The binder covers a largely helical surface of a PerC family transcriptional regulator from Kluyvera. Two binder helices lie across this surface, which combines a cluster of arginines with aromatic and small polar side chains. All structures and binding outcomes here come from computation, not from measurement.

Target sequence: MSAEINALIVLAQLNETKGFYRRALRLWREISTHFDADKAQCRLASEKIDNCSLHLRIKSPHDAPAGNDKKQHVERDKLKIQQLLKQGYSIKEVQHMTGRSSAFIYKYNPRSKPIH

Starting binder sequence: SPLSPEEYAALARREREQRQAELAVLYPINRTLERIVQATIPALRYVQRNGGGEEAARLKALYRRILKPLFAIEAVVEERLDLLELQQADDADD

A model of the two together, with the target as the first chain:
């Protein structure tokens, strides 16, 4: 069994758990085209491709990937944003470092909003 | 000096507009890349099951040389789409 296939499977499963179905879909397609993949691995990849594709077609916010992950990331990113802004980084620099929108960063700027 | 609320609003609006424009381009690109990959899978599987000789080996190598760069491009597009969608969700919560 190829170490590359095992790494792809682990990464695909991780991305599914995190709700990154586009990334998981690509990884399952890489597995299904891998020459070292056995019949069971190809069958698993085909099932996962169908499942990931279904998730990507659903547009409901409640069915959207990473709903709970998004809320968990809010607290972690809030603290990181506050720390970076205190260190003097610009909004654009903080956006690059955290991946959050400028509106999100402004929301958690300690100088711009009262603390609840 | 910190940005005024009006300056932040203008920045946020420009960012949203740029994000929507980029998404309108990236979604069709991502869909096209996925379709290309899906179209090659049956041919690759046929060669893997039935291929022999030098021609089958060359066909397999060509598909791997084509698919590998496509997966790499797809990964870059996916990462950008995931980031833009996160930022879009950020704005929707506000």
């Amino acid at each position: 069994m190829s170490a590359e296939i095992n790494a792809l499977i682990v990464l695909a499963q991780l991305n599914e758990t995190k709700g990154f179905y586009r990334r998981a879909l690509r990884l399952w397609r890489e597995i299904s085209t891998h020459f070292d993949a056995d019949k069971a691995q190809c069958r698993l990849a085909s099932e996962k491709i169908d499942n990931c594709s279904l998730h990507l077609r659903i547009k409901s916010p409640h069915d959207a990937p990473a709903g709970n992950d998004k809320k968990q990331h809010v607290e972690r990113d809030k603290l990181k944003i506050q720390q970076l802004l205190k260190q003097g980084y610009s909004i654009k620099e903080v956006q690059h470092m955290t991946g959050r929108s400028s509106a999100f960063i402004y929301k958690y700027n300690p100088r711009s909003k009262p603390i609840h | 000096s910190p940005l005024s609320p009006e300056e932040y609003a203008a920045l946020a609006r420009r960012e949203r507009e740029q994000r929507q424009a980029e998404l309108a381009v990236l979604y069709p690109i991502n869909r096209t890349l996925e379709r290309i990959v899906q179209a090659t899978i049956p041919a690759l599987r046929y060669v893997q099951r039935n291929g022999g000789g030098e021609e089958a080996a060359r066909l397999k190598a060509l598909y791997r040389r084509i698919l590998k760069p496509l997966f790499a491009i797809e990964a870059v597009v996916e990462e950008r789409l995931d980031l833009l969608e996160l930022q879009q969700a950020d704005d929707a919560d506000d």

Each trial alters the template, meaning the best binder so far. Residues belong to the binder unless identified as the target's.

Trial 1 makes the substitution Leu86→Met in the second helix, where leucine rests against target Arg100. When it is modeled, the stability of the complex is essentially unaffected, and the template stays. Methionine touches target Gly99 as well as Arg100, but the longer, more flexible chain seems to add little.

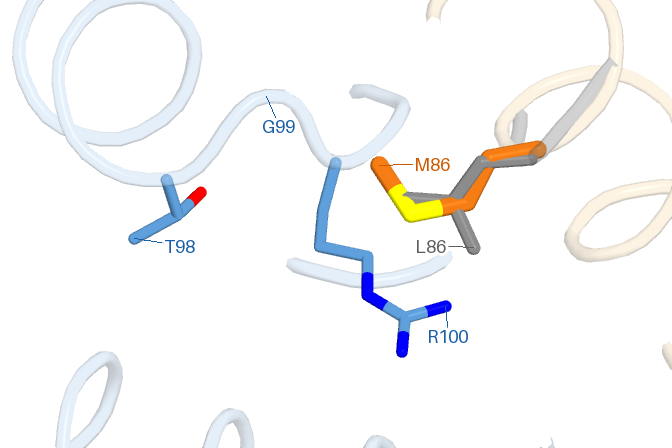
Leu86→Met near target Gly99 and Arg100, with the old side chain in gray, the new one in orange and target residues in blue. In every panel, a dashed line is a polar contact in that particular model; some don't hold up in repeat predictions, and the text doesn't count them.

Trial 2 combines Glu15→Gln, Leu44→Arg, Ala75→Val and Asp90→Asn. Glu15 hydrogen-bonds to target Gln95 and Ser102, Leu44 contacts target Thr33, and Ala75 contacts target Arg26. Asp90 forms a salt bridge with target Arg100 and also meets the target's Ser101 backbone and Phe104. Carrying these substitutions, the predicted complex appears far less stable than the template, and no reliable pose emerges. Removing acids and adding an arginine may suit a basic surface poorly, but no single change can be blamed.

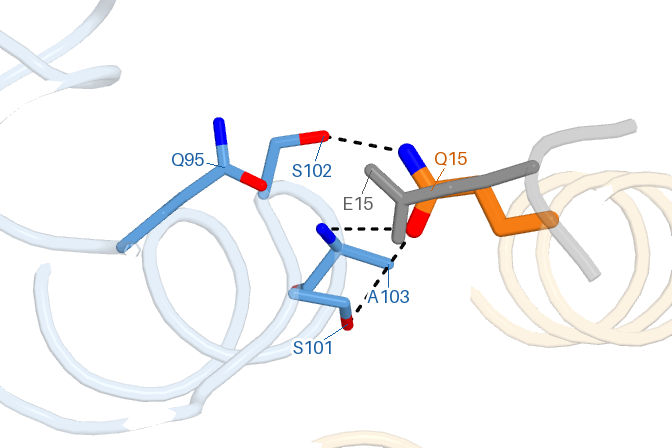
Glu15→Gln beside target Gln95 and Ser102.

Trial 3 introduces Lys60→Glu, Leu67→Ala, Ala75→Asn and Asp82→Glu. The original residues lie against target Phe35, Thr33, Arg26 and Phe20, respectively, and Asp82 also pairs with target Arg22 and Arg23. Given these changes, predicted binding drops steeply, and the binder cannot be placed with confidence. Lost nonpolar packing, crowding at position 75 and a displaced carboxylate are all possible causes.

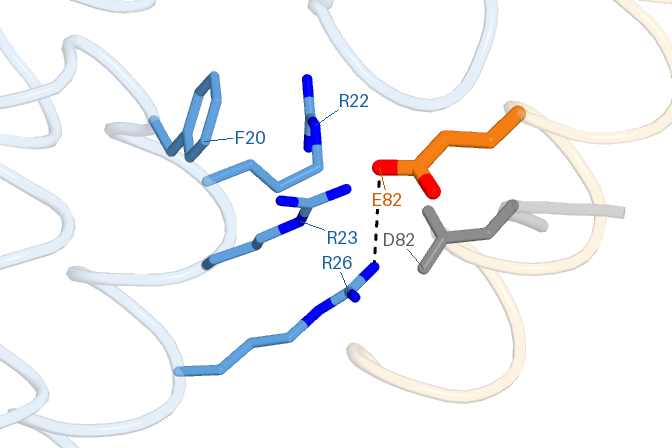
Asp82→Glu among target Phe20, Arg22, Arg23 and Arg26.

Trial 4 pairs Phe71→Trp with Glu78→Tyr. Phe71 lies across target Arg26, Arg29 and Glu30, while Glu78 nestles among target Arg22, Arg23 and Arg26, forming a salt bridge with the last. Swapped into the template, the pair impairs predicted binding and is dropped. Tryptophan retains only target Glu30, and tyrosine touches target Arg22 and Arg26 without a charge to offer. Glu34 gains a salt bridge to target Arg29, but Asp82 loses its bridge to target Arg22. Together, the larger rings probably fit the arginine cluster less well.

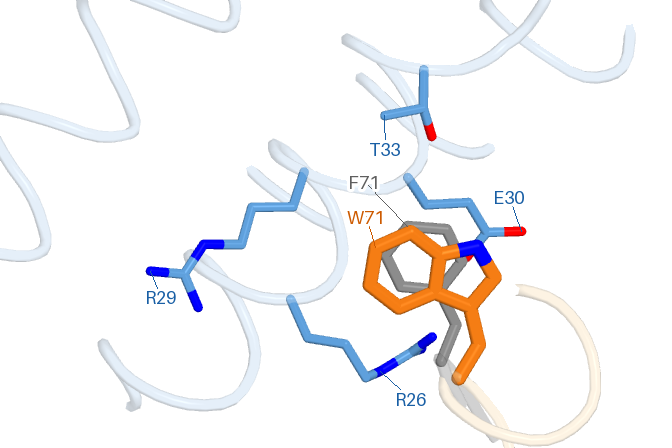
Phe71→Trp near target Arg26, Arg29 and Glu30.

Trial 5 tests Gln48→Met, Glu85→Lys, Leu86→His and Asp90→Val. Gln48 grazes target His34 and Phe35, Glu85 pairs with target Arg22, and Leu86 and Asp90 both meet target Arg100. When the set is modeled, the complex is severely destabilized and has no dependable geometry. Charge is a plausible cause, since acidic partners of the arginines disappear and one becomes a potentially repulsive lysine.

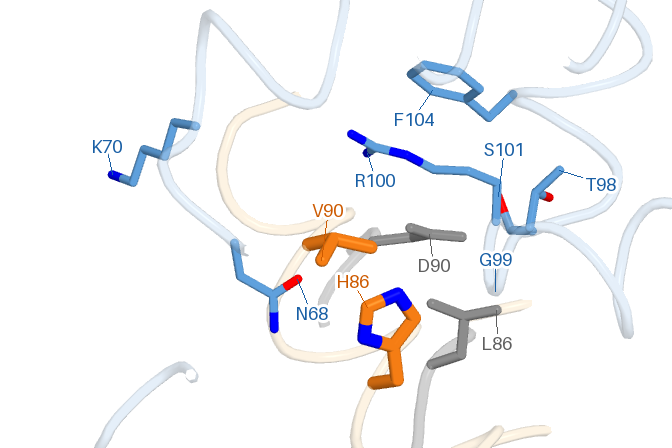
Asp90→Val and Leu86→His near target Arg100, Ser101 and Phe104.

Trial 6 returns to the ring spanning target Arg26, Arg29 and Glu30 with Phe71→Ile, and adds Asp94→Tyr at the binder's tip, which brushes target Ala103 and Lys107. With both, the modeled complex appears much less stable than the template, and its arrangement is uncertain. Branched isoleucine may be unable to replace a flat ring against arginine side chains, although the terminal substitution could contribute.

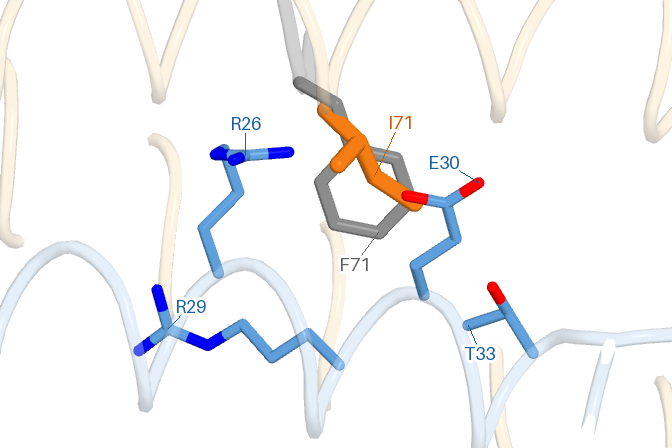
Phe71→Ile near target Arg26, Arg29, Glu30 and Thr33.

Trial 7 makes Ala75→Thr alone, replacing the methyl group that contacts target Arg26. Predicted binding falls sharply, leaving no trustworthy pose. The likely explanation is that this position has little room for anything larger than alanine. That would also fit the trials containing valine and asparagine here, though both included other changes.

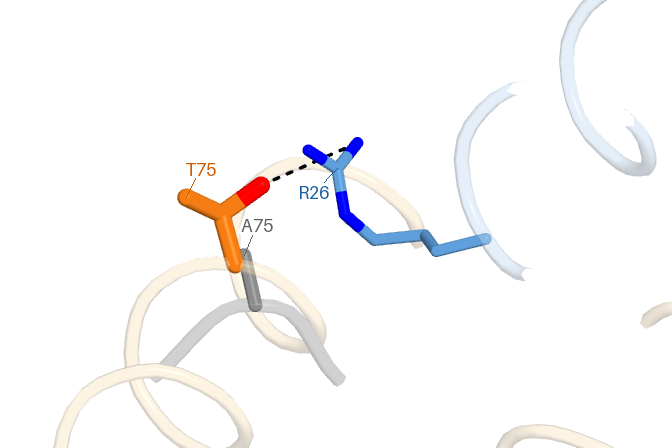
Ala75→Thr beside target Arg26.

Trial 8 makes Asn30→Tyr in the first helix, where asparagine only just reaches target Arg22. The change boosts predicted binding, and this design becomes the template. Tyrosine lies against target Arg22, probably helping because an aromatic ring offers arginine a broad surface. Elsewhere, Glu34 and Ile41 engage target Arg29, and Leu3 reaches target Ile91.

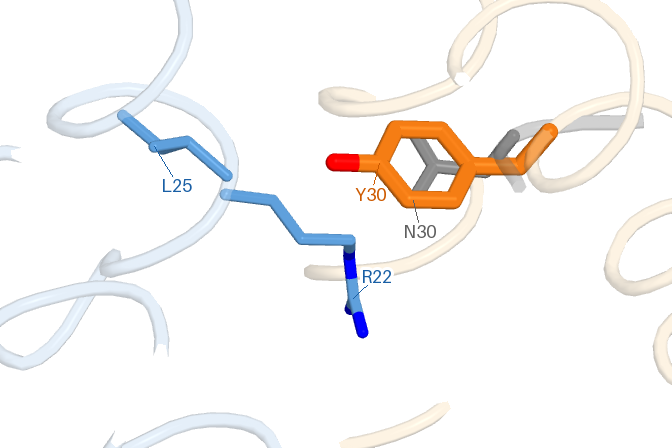
Asn30→Tyr near target Arg22 and Leu25.

Trial 9 removes the side chain resting on target Arg100 through Leu86→Gly. In the model, the complex is about as stable as before, so leucine stays. Glycine makes no lasting contact, and Leu3 leaves target Ile91. Together with the methionine result, this suggests that packing at position 86 contributes little.

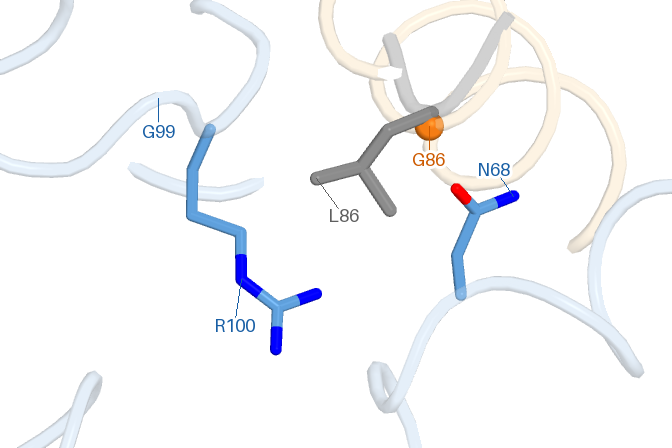
Leu86→Gly near target Gly99 and Arg100.

Trial 10 tests Val47→Tyr, where valine skims target Phe35. Carrying it, the predicted complex appears as stable as the template, which is retained. The ring finds no steady partner, and a few contacts elsewhere lapse, including that of Ile41 with target Arg29. An added aromatic seems to offer little unless it actually meets the target.

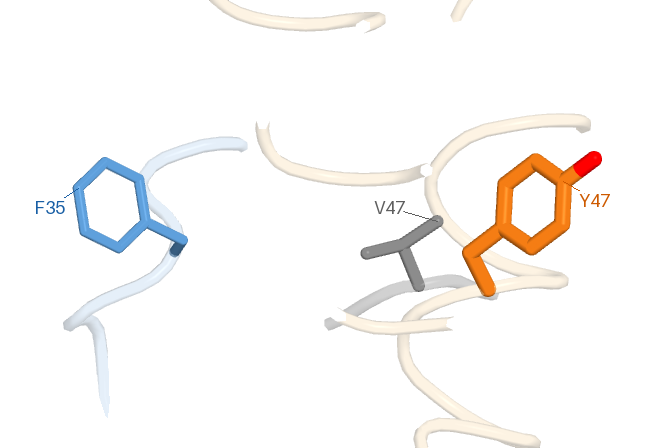
Val47→Tyr near target Phe35.

Trial 11 combines Ala39→Ser, at a position with no persistent target contact, and Glu74→Gln, at the fringe of target Arg26. Given the pair, predicted binding rises, and both enter the template. Neither residue changes its contacts, although Leu86 now touches target Lys70. The contacts do not readily explain the gain.

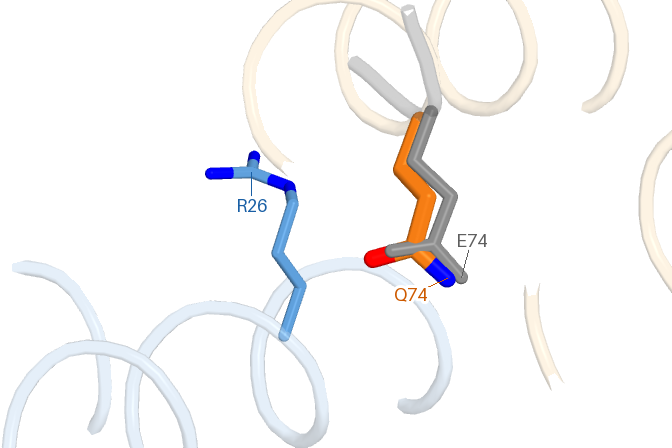
Glu74→Gln beside target Arg26.

Trial 12 makes Gln38→Glu, where glutamine lies against target Arg29. Swapped into the template, it does not appreciably alter predicted binding and is not kept. Glutamate adds a salt bridge to that arginine, but Ala75 loses target Arg26, Leu86 loses target Lys70, and Asp93 loses a bridge to target Lys71. These losses may offset the new ion pair.

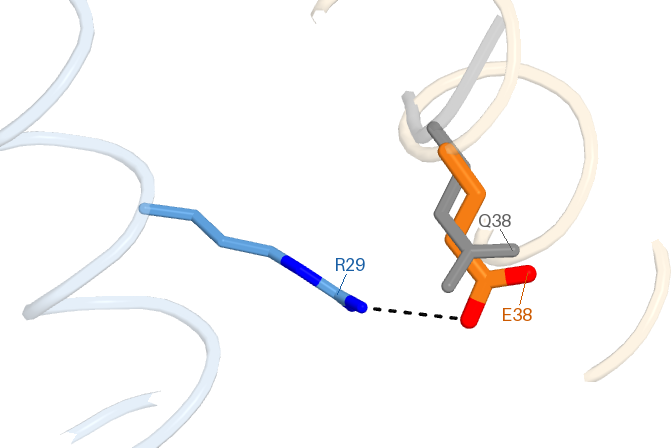
Gln38→Glu beside target Arg29.

Trial 13 introduces Ala12→Glu, Glu34→Val, Asp82→Leu and Glu85→Pro. Ala12 lightly touches target Ser102, while the acids form salt bridges: Glu34 with target Arg29, Asp82 with target Arg22 and Arg23, and Glu85 with target Arg22. When these substitutions are modeled, the complex is greatly destabilized, with no credible pose. Stripping the arginines of these partners is a likely cause, and proline may also distort the second helix.

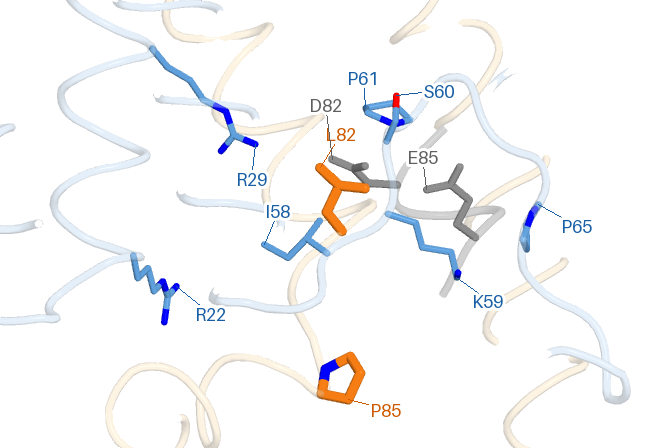
Asp82→Leu and Glu85→Pro near target Arg22 and Pro61.

Trial 14 couples Glu15→Asn with Gln38→Glu. Glu15 hydrogen-bonds to the side chain and backbone of target Ser102, and Gln38 contacts target Arg29. The resulting complex is predicted to be about as stable as the template, which stands. The pose shifts, leaving Asn15 without a steady contact and Glu38 in only faint touch with target Arg29. The hydrogen bonds of Glu15 thus seem dispensable, at least in this combination.

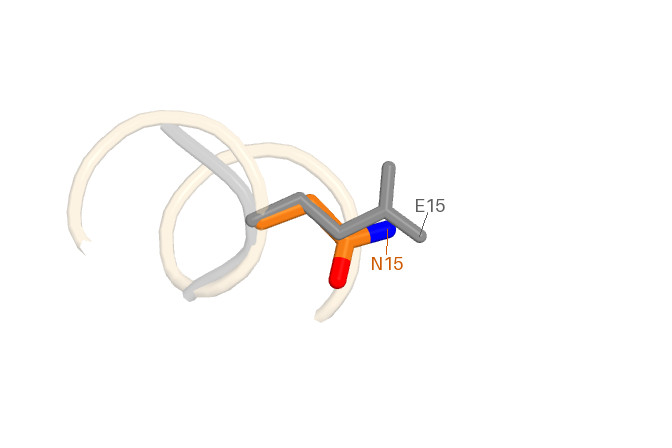
Glu15→Asn, with the old binder laid onto the new pose and no target residue close enough to be drawn.

Trial 15 brings together Glu34→Asp, Gln38→Glu, Pro69→Val and Leu86→Met. Glu34 and Gln38 both meet target Arg29, Pro69 has no stable target contact, and Leu86 touches target Lys70 and Arg100. Predicted binding increases, and all four join the template. Asp34 and Glu38 each form a salt bridge with target Arg29, Met86 covers target Gly99 and Arg100, and Val69 remains out of contact. Val37 also reaches target Arg29 and Arg45 hydrogen-bonds to target Ser32, while Lys60 leaves target Phe35. The paired acids may help, as may removing a proline from a helix. Glu38 and Met86 each made little difference alone in earlier templates, so the credit stays with the set.

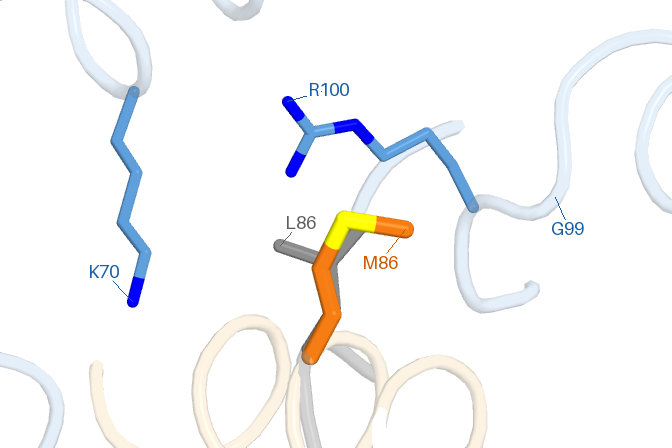
Leu86→Met near target Lys70, Gly99 and Arg100.

Trial 16 makes Glu85→Phe, replacing a salt-bridge partner of target Arg22. The change weakens predicted binding and is discarded. Phenylalanine contacts target Arg22 and Asn68, but Leu81 and Asp82 lose their interactions with that arginine. A ring here apparently cannot replace the charge, a reading consistent with the earlier lysine and proline variants.

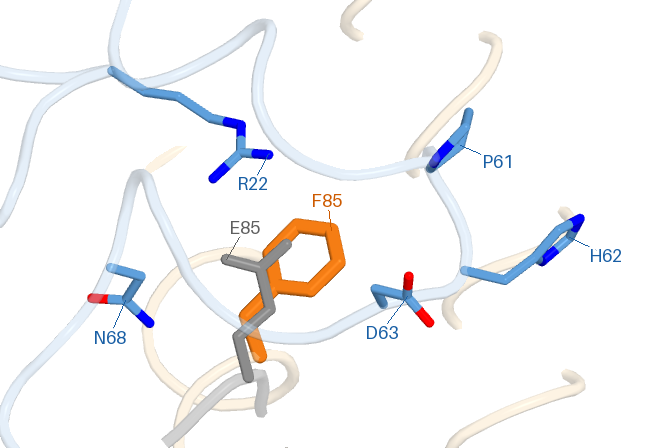
Glu85→Phe near target Arg22 and Asn68.

Trial 17 tests Arg45→Leu, where arginine hydrogen-bonds to the side chain and backbone of target Ser32. When it is modeled, stability is largely unaffected, and the template is kept. Leucine makes no sustained contact, and Glu38 loses its bridge to target Arg29, so these interactions probably contribute only modestly.

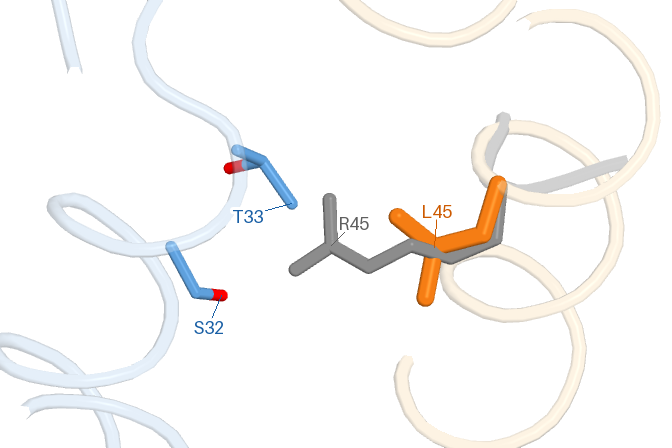
Arg45→Leu near target Ser32 and Thr33.

The best design comes from trial 15 and carries Asn30→Tyr, Glu34→Asp, Gln38→Glu, Ala39→Ser, Pro69→Val, Glu74→Gln and Leu86→Met. It is predicted to bind far better than the starting design, with a confidently modeled interface.

Final binder sequence: SPLSPEEYAALARREREQRQAELAVLYPIYRTLDRIVESTIPALRYVQRNGGGEEAARLKALYRRILKVLFAIQAVVEERLDLLEMQQADDADD

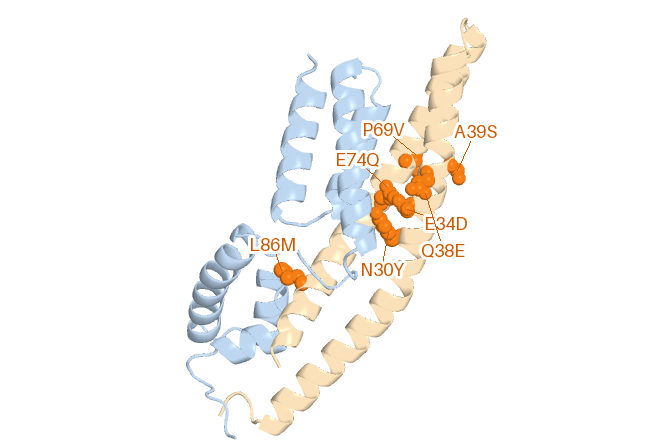
The final complex, with the target in pale blue, the binder in pale orange and side chains that differ from the start as orange spheres.

The predictions favor a binder that meets this target's arginines with acids and well-placed rings. Glu78, Asp82 and Glu85 serve the cluster of target Arg22, Arg23 and Arg26, Asp34 and Glu38 serve target Arg29, and Asp90 serves target Arg100. Tyr30 lies against target Arg22 and Phe71 across target Arg26, Arg29 and Glu30, while Ile41, Leu44 and Leu67 surround target Thr33. Single substitutions give the clearest support for tyrosine at 30, alanine at 75 and glutamate at 85; the other preferences rest on grouped changes or modeled contacts. Positions 45, 47 and 86 appear tolerant. The predictions argue against enlarging Ala75, removing acids from the arginine cluster and, less certainly, replacing Phe71 with a bulkier or branched side chain.